# Editing a minibinder against a probable DNA relaxase

Target, a probable DNA relaxase or one domain of it: MDKPEVVVRIVSNAYDADQVESDLLRISKNGAVELEDESGQFSFTEDMVRDLARDWSRFQGLQRKNSRYTTNIVLSMPAGTDPQALKRASQAFAKRQFGQNYQYAMALHTDTDNPHVQLTVRNLGNDGRRLHVAKGDPQKWREVFADELERCGVEAKATLKATRRRKDG

Starting binder, 67 residues: MSRKDFSEEQLEQIKDFRKFKEALLEYALKRVGFDPGSPYFQAFRKALRQAYIFLILFLEEERRRRQ

Folding the sequences together gives this model.
Amino acid sequence: MDKPEVVVRIVSNAYDADQVESDLLRISKNGAVELEDESGQFSFTEDMVRDLARDWSRFQGLQRKNSRYTTNIVLSMPAGTDPQALKRASQAFAKRQFGQNYQYAMALHTDTDNPHVQLTVRNLGNDGRRLHVAKGDPQKWREVFADELERCGVEAKATLKATRRRKDG
Amino acid sequence: MSRKDFSEEQLEQIKDFRKFKEALLEYALKRVGFDPGSPYFQAFRKALRQAYIFLILFLEEERRRRQ
Repeated sequence: MDKPEVVVRIVSNAYDADQVESDLLRISKNGAVELEDESGQFSFTEDMVRDLARDWSRFQGLQRKNSRYTTNIVLSMPAGTDPQALKRASQAFAKRQFGQNYQYAMALHTDTDNPHVQLTVRNLGNDGRRLHVAKGDPQKWREVFADELERCGVEAKATLKATRRRKDG
Repeated sequence: MSRKDFSEEQLEQIKDFRKFKEALLEYALKRVGFDPGSPYFQAFRKALRQAYIFLILFLEEERRRRQ
């Protein structure tokens, strides 16, 4: 019996303030789904979400043109996964991967059979460095997320992408 | 709680606070000289945002109490 495979994927980036605002409003359903940040603070109204977006866009226009303002990540598990355990594991994952230097916000979505966390990471770090996603980082992220899920009592695995091709084929 | 609409007066109070918060951020950067990359500036930004959140919570409580 195989453990469920985790999903951790970069699904998009924002490249200006309008895109940051649109993305945060979308993942929070205009504030109806609370966003939780790296400090445990919540944004739960449309005004709060717009304020967060404005705050995150500050100073990014002074950087190189075409800089990524944010990175949007989806964390997902199959139907039957406890959504609250998924949220806790996602919080632990984000803290390990980004919490040293990067702000982020997440929303738990349970409106489909497969529960998802939508995680947005601010690319401009607290020390002024920008988030760099290296080759191999997505696999490391899947491994960390699987570990955090197991710590929350959810069976999970993160196999290499090449291994999954053989199963598909 | 989060489902109740704010009154027009409360919406103006929220809008005013956002303006004050932005002015304080500008003051910190330009008059005090905070380094945007320092942990002190990051803490300052987060504290101002927390104050904004408490304003929202107070206004939600005030609206509920008047019922």

The site centred on an acidic target helix carrying Asp47, Asp51 and Asp55, with Met48 and Leu52 supplying nonpolar surface. Around it lay the target's Gln41 to Ser43 strand and loops bearing Phe44, Phe59 and Asn126. The binder met this surface with two helices, mostly through the second. Each mutant carried two binder edits and was compared with the working design, the best one so far.

All structures and binding effects here are model predictions, not experimental findings.

## Arg18Asn and Glu22Lys

The Arg18Asn/Glu22Lys mutant was predicted to bind less avidly than the working design, and it could not be placed reliably on the target. Binder Arg18 had paired with target Asp47, and Glu22 with target Arg54 and Arg58. A lysine facing those arginines could have turned attraction into repulsion, though neither edit was tested alone.

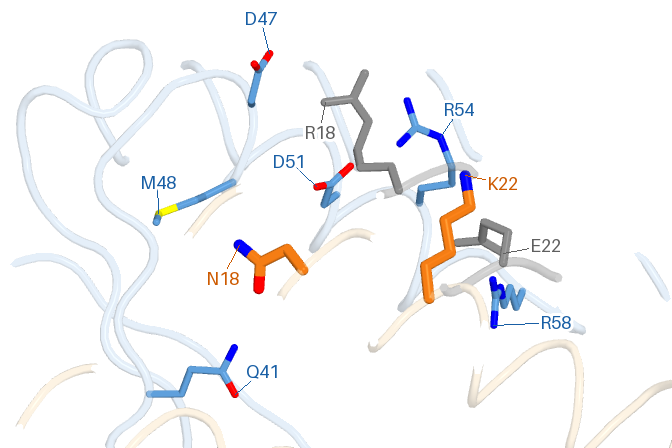
Arg18Asn and Glu22Lys near target Asp47, Asp51, Arg54 and Arg58, with old side chains gray, new ones orange and target residues blue. Dashes in these pictures mark polar contacts in a single prediction; the discussion ignores those that don't recur across predictions.

## Leu25Gln and Ile53Ser

Leu25Gln with Ile53Ser destabilized the modelled complex, leaving the binding mode uncertain. Binder Leu25 had only grazed target Arg58, whereas Ile53 had rested against target Gln41 and Met48. A small, polar serine probably covered that methionine poorly.

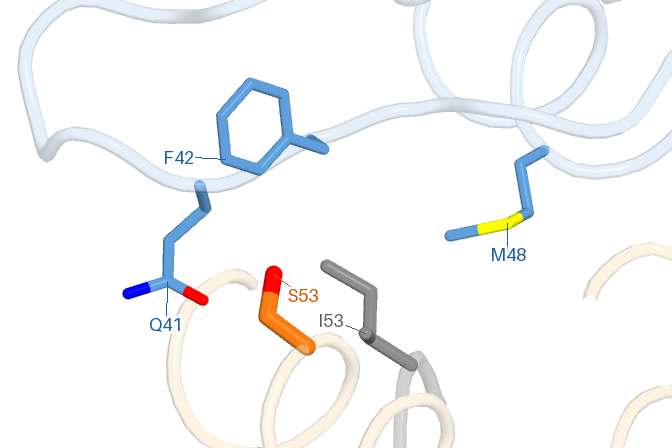
Ile53Ser beside target Gln41, Phe42 and Met48.

## Tyr52Lys and Ile56Phe

Following Tyr52Lys and Ile56Phe, predicted binding was reduced, and no dependable arrangement emerged. Binder Tyr52 had lain against target Met48 and Asp51 and hydrogen bonded to the backbone of Asp47 and Met48. Binder Ile56 had contacted target Phe44 and Met48. Either losing the tyrosine or fitting in a bulkier residue at 56 could have been responsible.

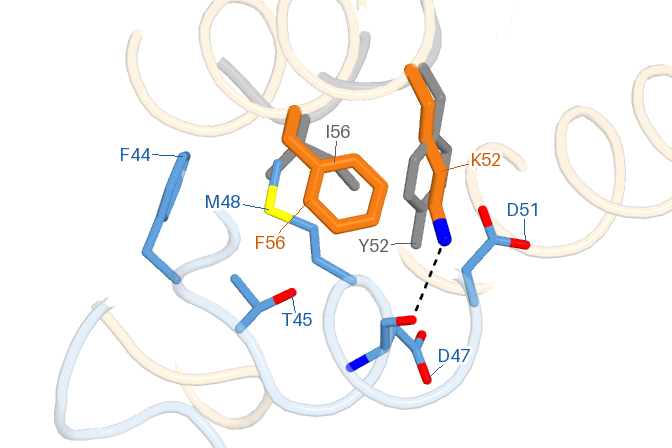
Tyr52Lys and Ile56Phe near target Phe44, Asp47, Met48 and Asp51.

## Arg3Leu and Gly37Phe

The Arg3Leu/Gly37Phe mutant was expected to bind far more avidly, and it became the working design. Binder position 3 made no lasting contact before or after. Gly37, in a binder loop, had merely brushed target Asn126 and Asp127, but Phe37 lay across target Leu124, Asn126, Asp127 and Gly128. Binder Gln42 also gained a hydrogen bond to the target's Asn126 backbone. The contacts pointed to the ring burying surface that glycine could not reach, although the two edits were never separated.

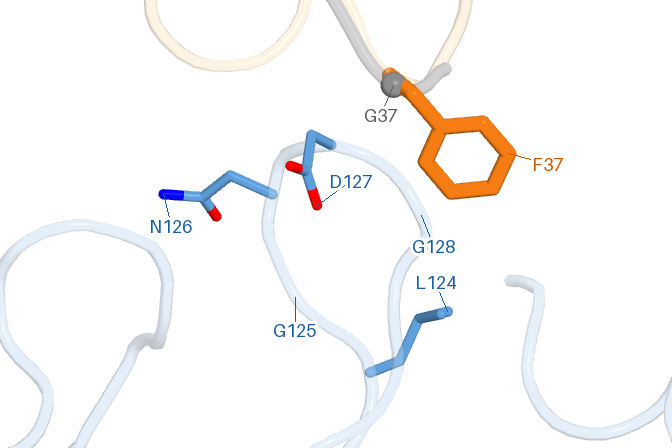
Gly37Phe against the target loop from Leu124 to Gly128.

## Lys46Asn and Tyr52Arg

Lys46Asn with Tyr52Arg strongly destabilized the predicted complex. Binder Lys46 had formed salt bridges with target Asp37 and Glu38, which the short, neutral asparagine could not keep. Binder Arg52 paired with target Asp47 and Asp51, but the binder shifted and its Gln42 lost the backbone bond to target Asn126. The new charge pairs apparently did not make up for what was lost.

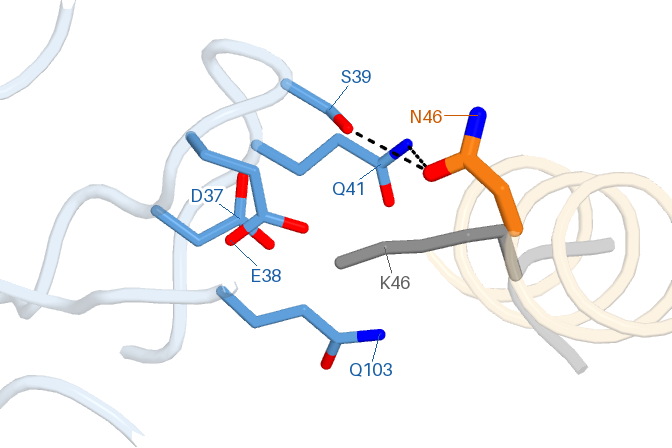
Lys46Asn near target Asp37, Glu38, Ser39 and Gln41.

## Arg49Lys and Ile53Val

After Arg49Lys and Ile53Val, computed binding fell sharply. Binder Arg49 had hydrogen bonded to target Ser43 and the Met48 backbone, paired with Asp51 and leaned on Leu52. Lysine kept the charge but turned to target Asp37 and Gln41, while binder Val53 scarcely reached target Met48. Arginine's flat guanidinium group can donate hydrogen bonds in several directions, so charge alone may not have been enough.

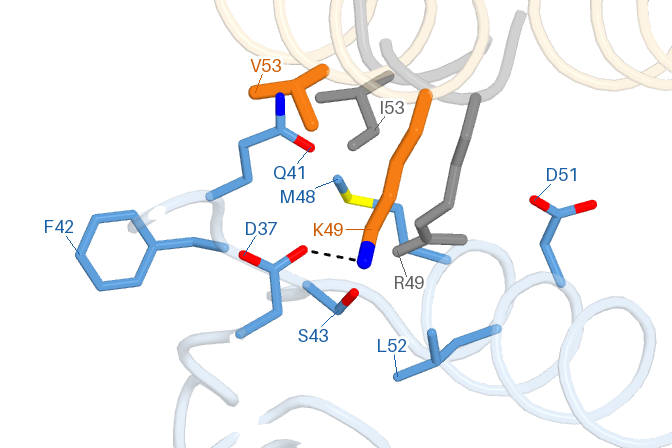
Arg49Lys and Ile53Val among target Asp37, Gln41, Ser43, Met48, Asp51 and Leu52.

## Gln42Asn and Gln50Glu

The Gln42Asn/Gln50Glu mutant was predicted to bind less tightly. Binder Asn42 kept glutamine's contacts with target Asn126, but Glu50 lost the hydrogen bond to target Gln41 and added negative charge near an acidic surface. Binder Phe37 also moved from target Asn126, Asp127 and Gly128 toward Phe59, Leu62 and Gln63. Either change may have contributed.

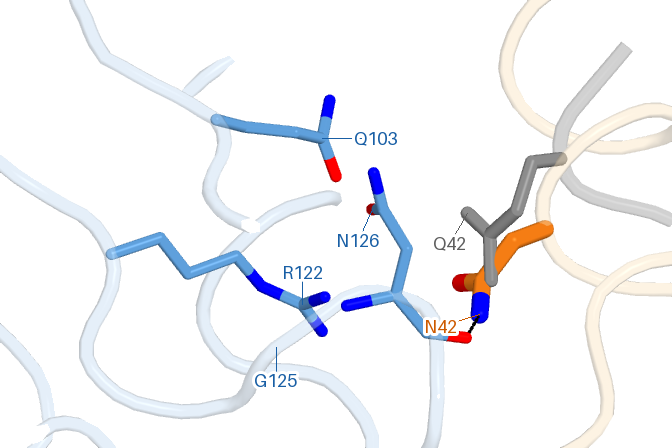
Gln42Asn near target Gln103, Arg122 and Asn126.

## Phe37His and Arg49Gln

Phe37His with Arg49Gln greatly destabilized the modelled complex, and the binder found no clear placement. Histidine offered a smaller, more polar ring where binder Phe37 had covered the target's Leu124 loop. Glutamine lacked the reach and charge with which binder Arg49 had engaged target Asp51. Both were plausible losses.

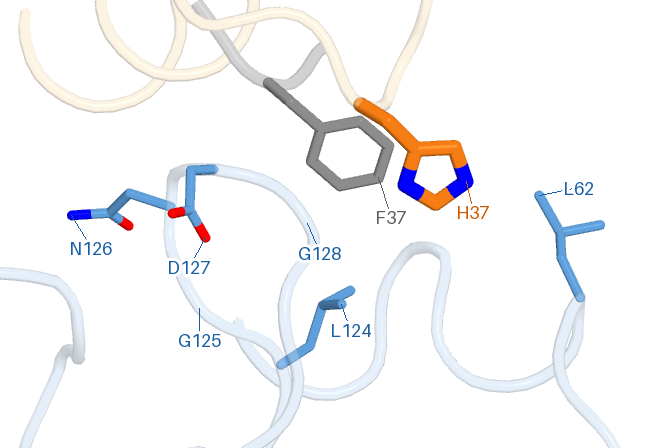
Phe37His beside target Leu62 and the loop from Leu124 to Gly128.

## Glu22Ala and Gln50His

Following Glu22Ala and Gln50His, predicted binding weakened. Alanine removed binder Glu22's unfavorable approach to target Asp51, but also its salt bridge with target Arg58. Binder His50 still touched target Gln41 without hydrogen bonding to it. As with the earlier edits at these positions, losing a polar partner may have mattered.

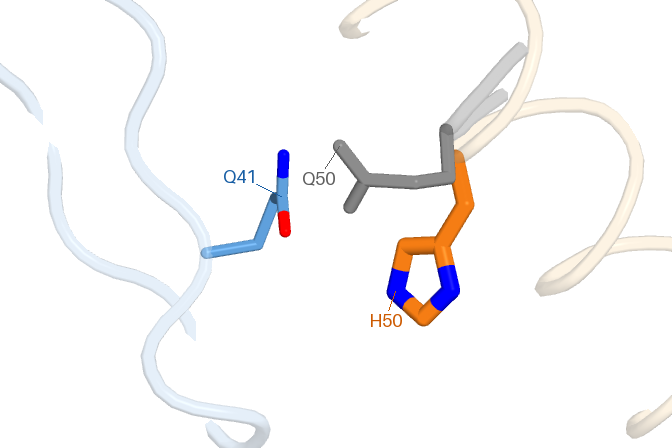
Gln50His next to target Gln41.

## Arg18Asn and Tyr52Lys

The Arg18Asn/Tyr52Lys mutant was expected to bind about as well as the working design and was not kept. Binder Arg18 had by now been sitting near the like-charged target Arg54, whereas Asn18 hydrogen bonded to target Asp47. Binder Lys52 traded packing on target Asp51 for a salt bridge with Asp47. Both edits had appeared in weaker mutants, which cast suspicion on their earlier partners, Glu22Lys and Ile56Phe, although the background had since changed.

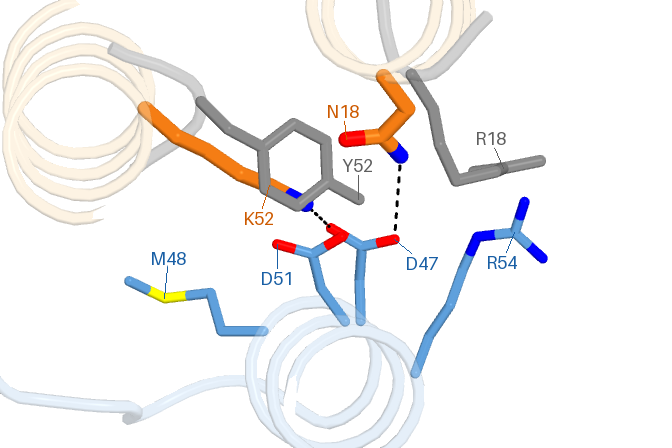
Arg18Asn and Tyr52Lys near target Asp47, Asp51 and Arg54.

## Arg45Tyr and Leu57Phe

Arg45Tyr with Leu57Phe left the predicted complex about as stable, so the working design stayed. Binder Arg45 had paired with target Asp55 while sitting close to target Arg58 and Arg122. Tyrosine hydrogen bonded to and rested on Asp55, perhaps offsetting the lost salt bridge by relieving that repulsion. Binder Phe57 contacted target Phe44, as leucine had.

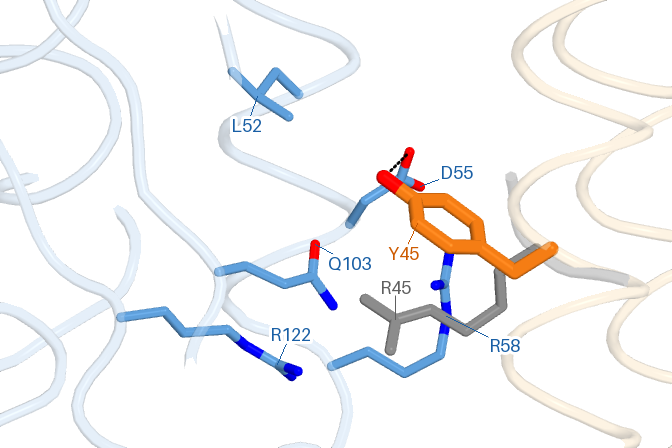
Arg45Tyr among target Asp55, Arg58, Gln103 and Arg122.

## Arg49Asn and Ile53Val

With Arg49Asn and Ile53Val, modelled binding was greatly reduced. Binder Asn49 only skimmed target Gln41, Asp51 and Asp55, and Lys46 lost its salt bridge with target Asp37. This time binder Val53 stayed against target Met48, which suggested that losing the arginine was the larger problem.

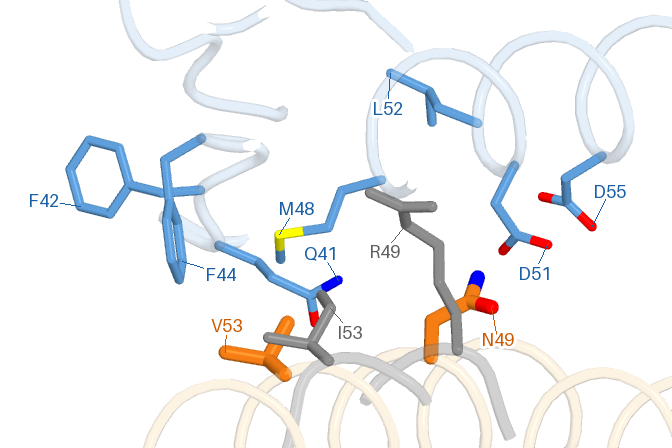
Arg49Asn and Ile53Val near target Gln41, Met48, Asp51 and Asp55.

## Phe37Ile and Arg49Asn

The Phe37Ile/Arg49Asn mutant was predicted to bind far less avidly, with no trustworthy position on the target. Isoleucine was hydrophobic but lacked the flat face that binder Phe37 had laid on the target's Leu124 loop. Because binder Arg49 was removed too, this said little about position 37 itself.

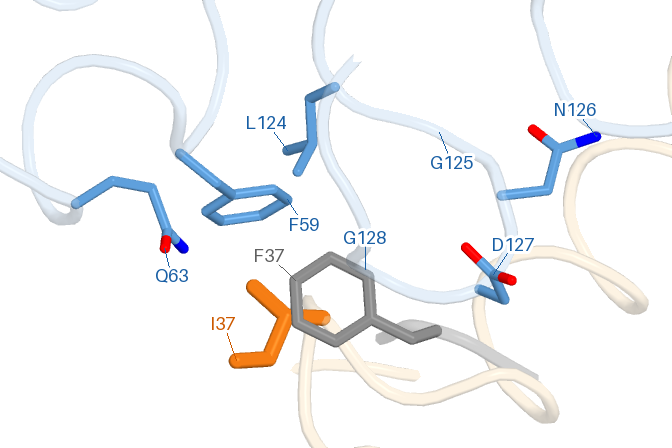
Phe37Ile near target Phe59, Gln63 and the loop from Leu124 to Gly128.

## Leu29Ile and Gln42Glu

Leu29Ile with Gln42Glu markedly destabilized the computed complex. Binder Ile29 still contacted target Phe59. Binder Glu42 hydrogen bonded to target Asn126, though no longer to its backbone, and brought a negative charge close to target Glu38. That repulsion was a plausible cause, and the neutral Asn42 had been in a mutant with a smaller loss.

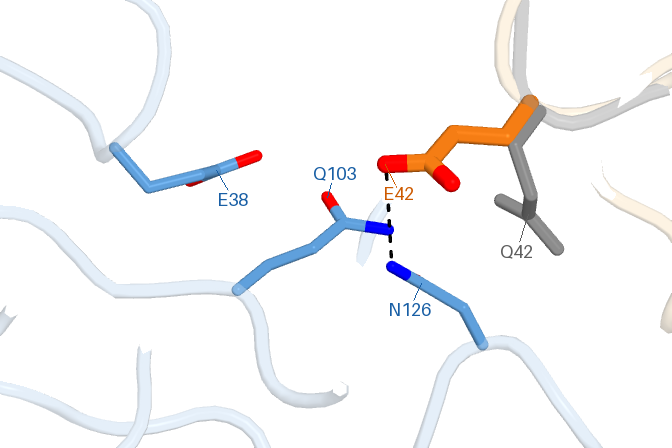
Gln42Glu near target Glu38, Gln103 and Asn126.

## Phe41Met and Tyr52Phe

Following Phe41Met and Tyr52Phe, predicted binding was enhanced, and this mutant became the working design. Binder Met41 kept the contact with target Phe59. Binder Phe52 lay against target Asp47 as well as Asp51, and tyrosine's hydroxyl had not been hydrogen bonding to the target in the preceding design. Elsewhere, binder Leu25 settled onto target Arg58, Arg45 bonded to target Gln103 and Lys46 to target Ser39. A closer overall fit may explain the gain, but neither edit could be credited alone.

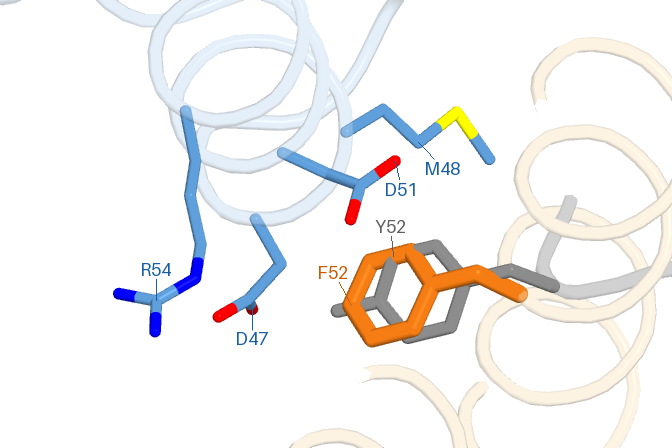
Tyr52Phe beside target Asp47, Met48, Asp51 and Arg54.

## Arg49Trp and Glu60Asn

The Arg49Trp/Glu60Asn mutant was expected to bind much more weakly, and its placement was unresolved. Binder Glu60 had hardly reached target Thr45, so the likelier cause was at binder position 49. A rigid, uncharged indole could not replace arginine's salt bridge with target Asp51.

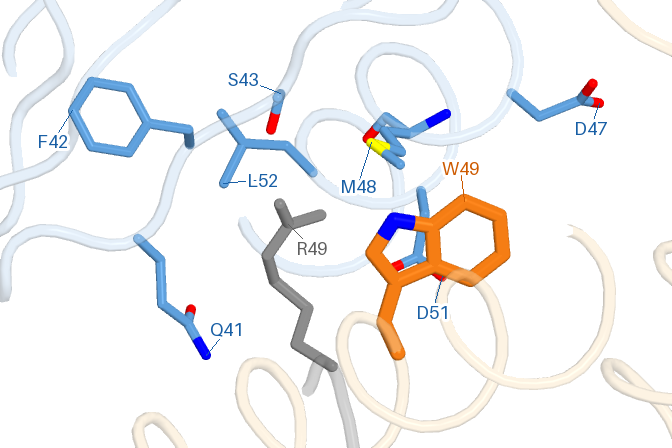
Arg49Trp laid onto the earlier design's pose, near target Ser43, Met48, Asp51 and Leu52.

## Arg49Trp and Gln50Ala

Arg49Trp with Gln50Ala severely destabilized the predicted complex, again without a reliable binding mode. Besides removing binder Arg49's network, it took away the side chain through which binder Gln50 had bonded to target Gln41. Any separate cost of the alanine could not be distinguished.

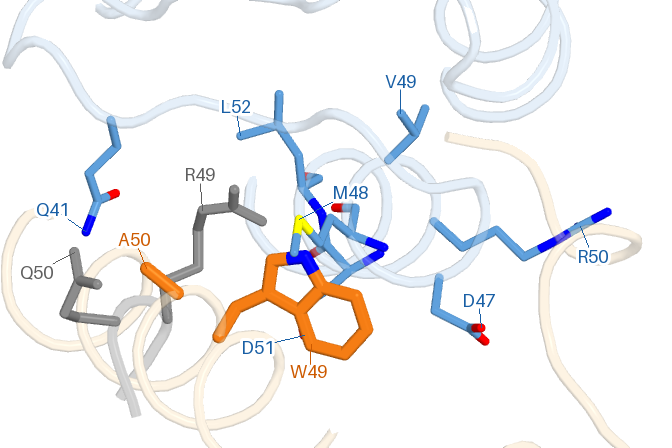
Arg49Trp and Gln50Ala laid onto the earlier design's pose, near target Gln41, Met48, Asp51 and Leu52.

## Arg49Trp and Ile56Val

After Arg49Trp and Ile56Val, computed binding dropped steeply, and the binder's position remained uncertain. Valine shortened binder Ile56, which had rested on target Asp47 and Met48. Similar losses with three different partner edits made the tryptophan the likely common cause.

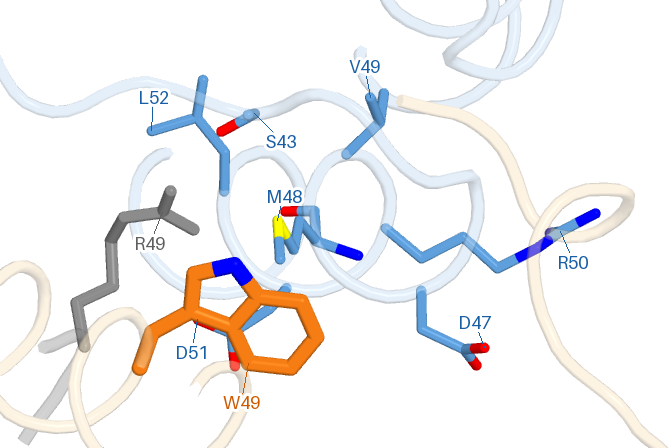
Arg49Trp laid onto the earlier design's pose, beside target Ser43, Asp47, Met48 and Asp51.

## The final design

The best design carried Arg3Leu, Gly37Phe, Phe41Met and Tyr52Phe. It was predicted to bind far better than the starting binder, with a confidently modelled interface.

Final binder: MSLKDFSEEQLEQIKDFRKFKEALLEYALKRVGFDPFSPYMQAFRKALRQAFIFLILFLEEERRRRQ

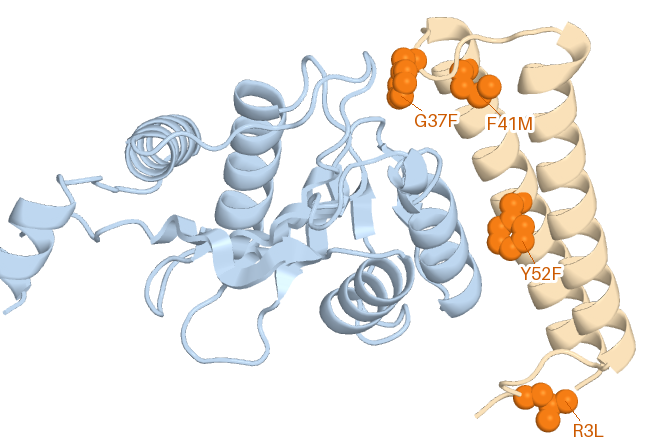
The whole final complex, with the target pale blue, the binder pale orange and side chains that differ from the start as orange spheres.

## What this target wants from a binder

The predictions most clearly favored arginine at binder position 49, linking target Ser43, Met48, Asp51 and Leu52. Every mutant with lysine, glutamine, asparagine or tryptophan there fared far worse, although each carried a second edit. They also favored phenylalanine at binder position 37, covering target Phe59 and the Leu124 loop, which arrived with the largest gain.

Around these, the favored binder had Lys46 facing target Asp37 and Glu38, Glu22 facing target Arg58, and neutral glutamines at 42 and 50 bonding to target Asn126 and Gln41. Its nonpolar Leu29 and Met41 met target Phe59, while Ile53, Ile56 and Leu57 covered the target's Met48 and Phe44 patch. Binder positions 18, 45, 52 and 57 looked more tolerant, with phenylalanine at 52 in the best design.

Beyond keeping binder Arg49, the predictions argued against acids at binder positions 42 and 50, removing or reversing the charges at 22 and 46, and shrinking Ile53. Since all edits came in pairs, these remained inferences about what this surface prefers.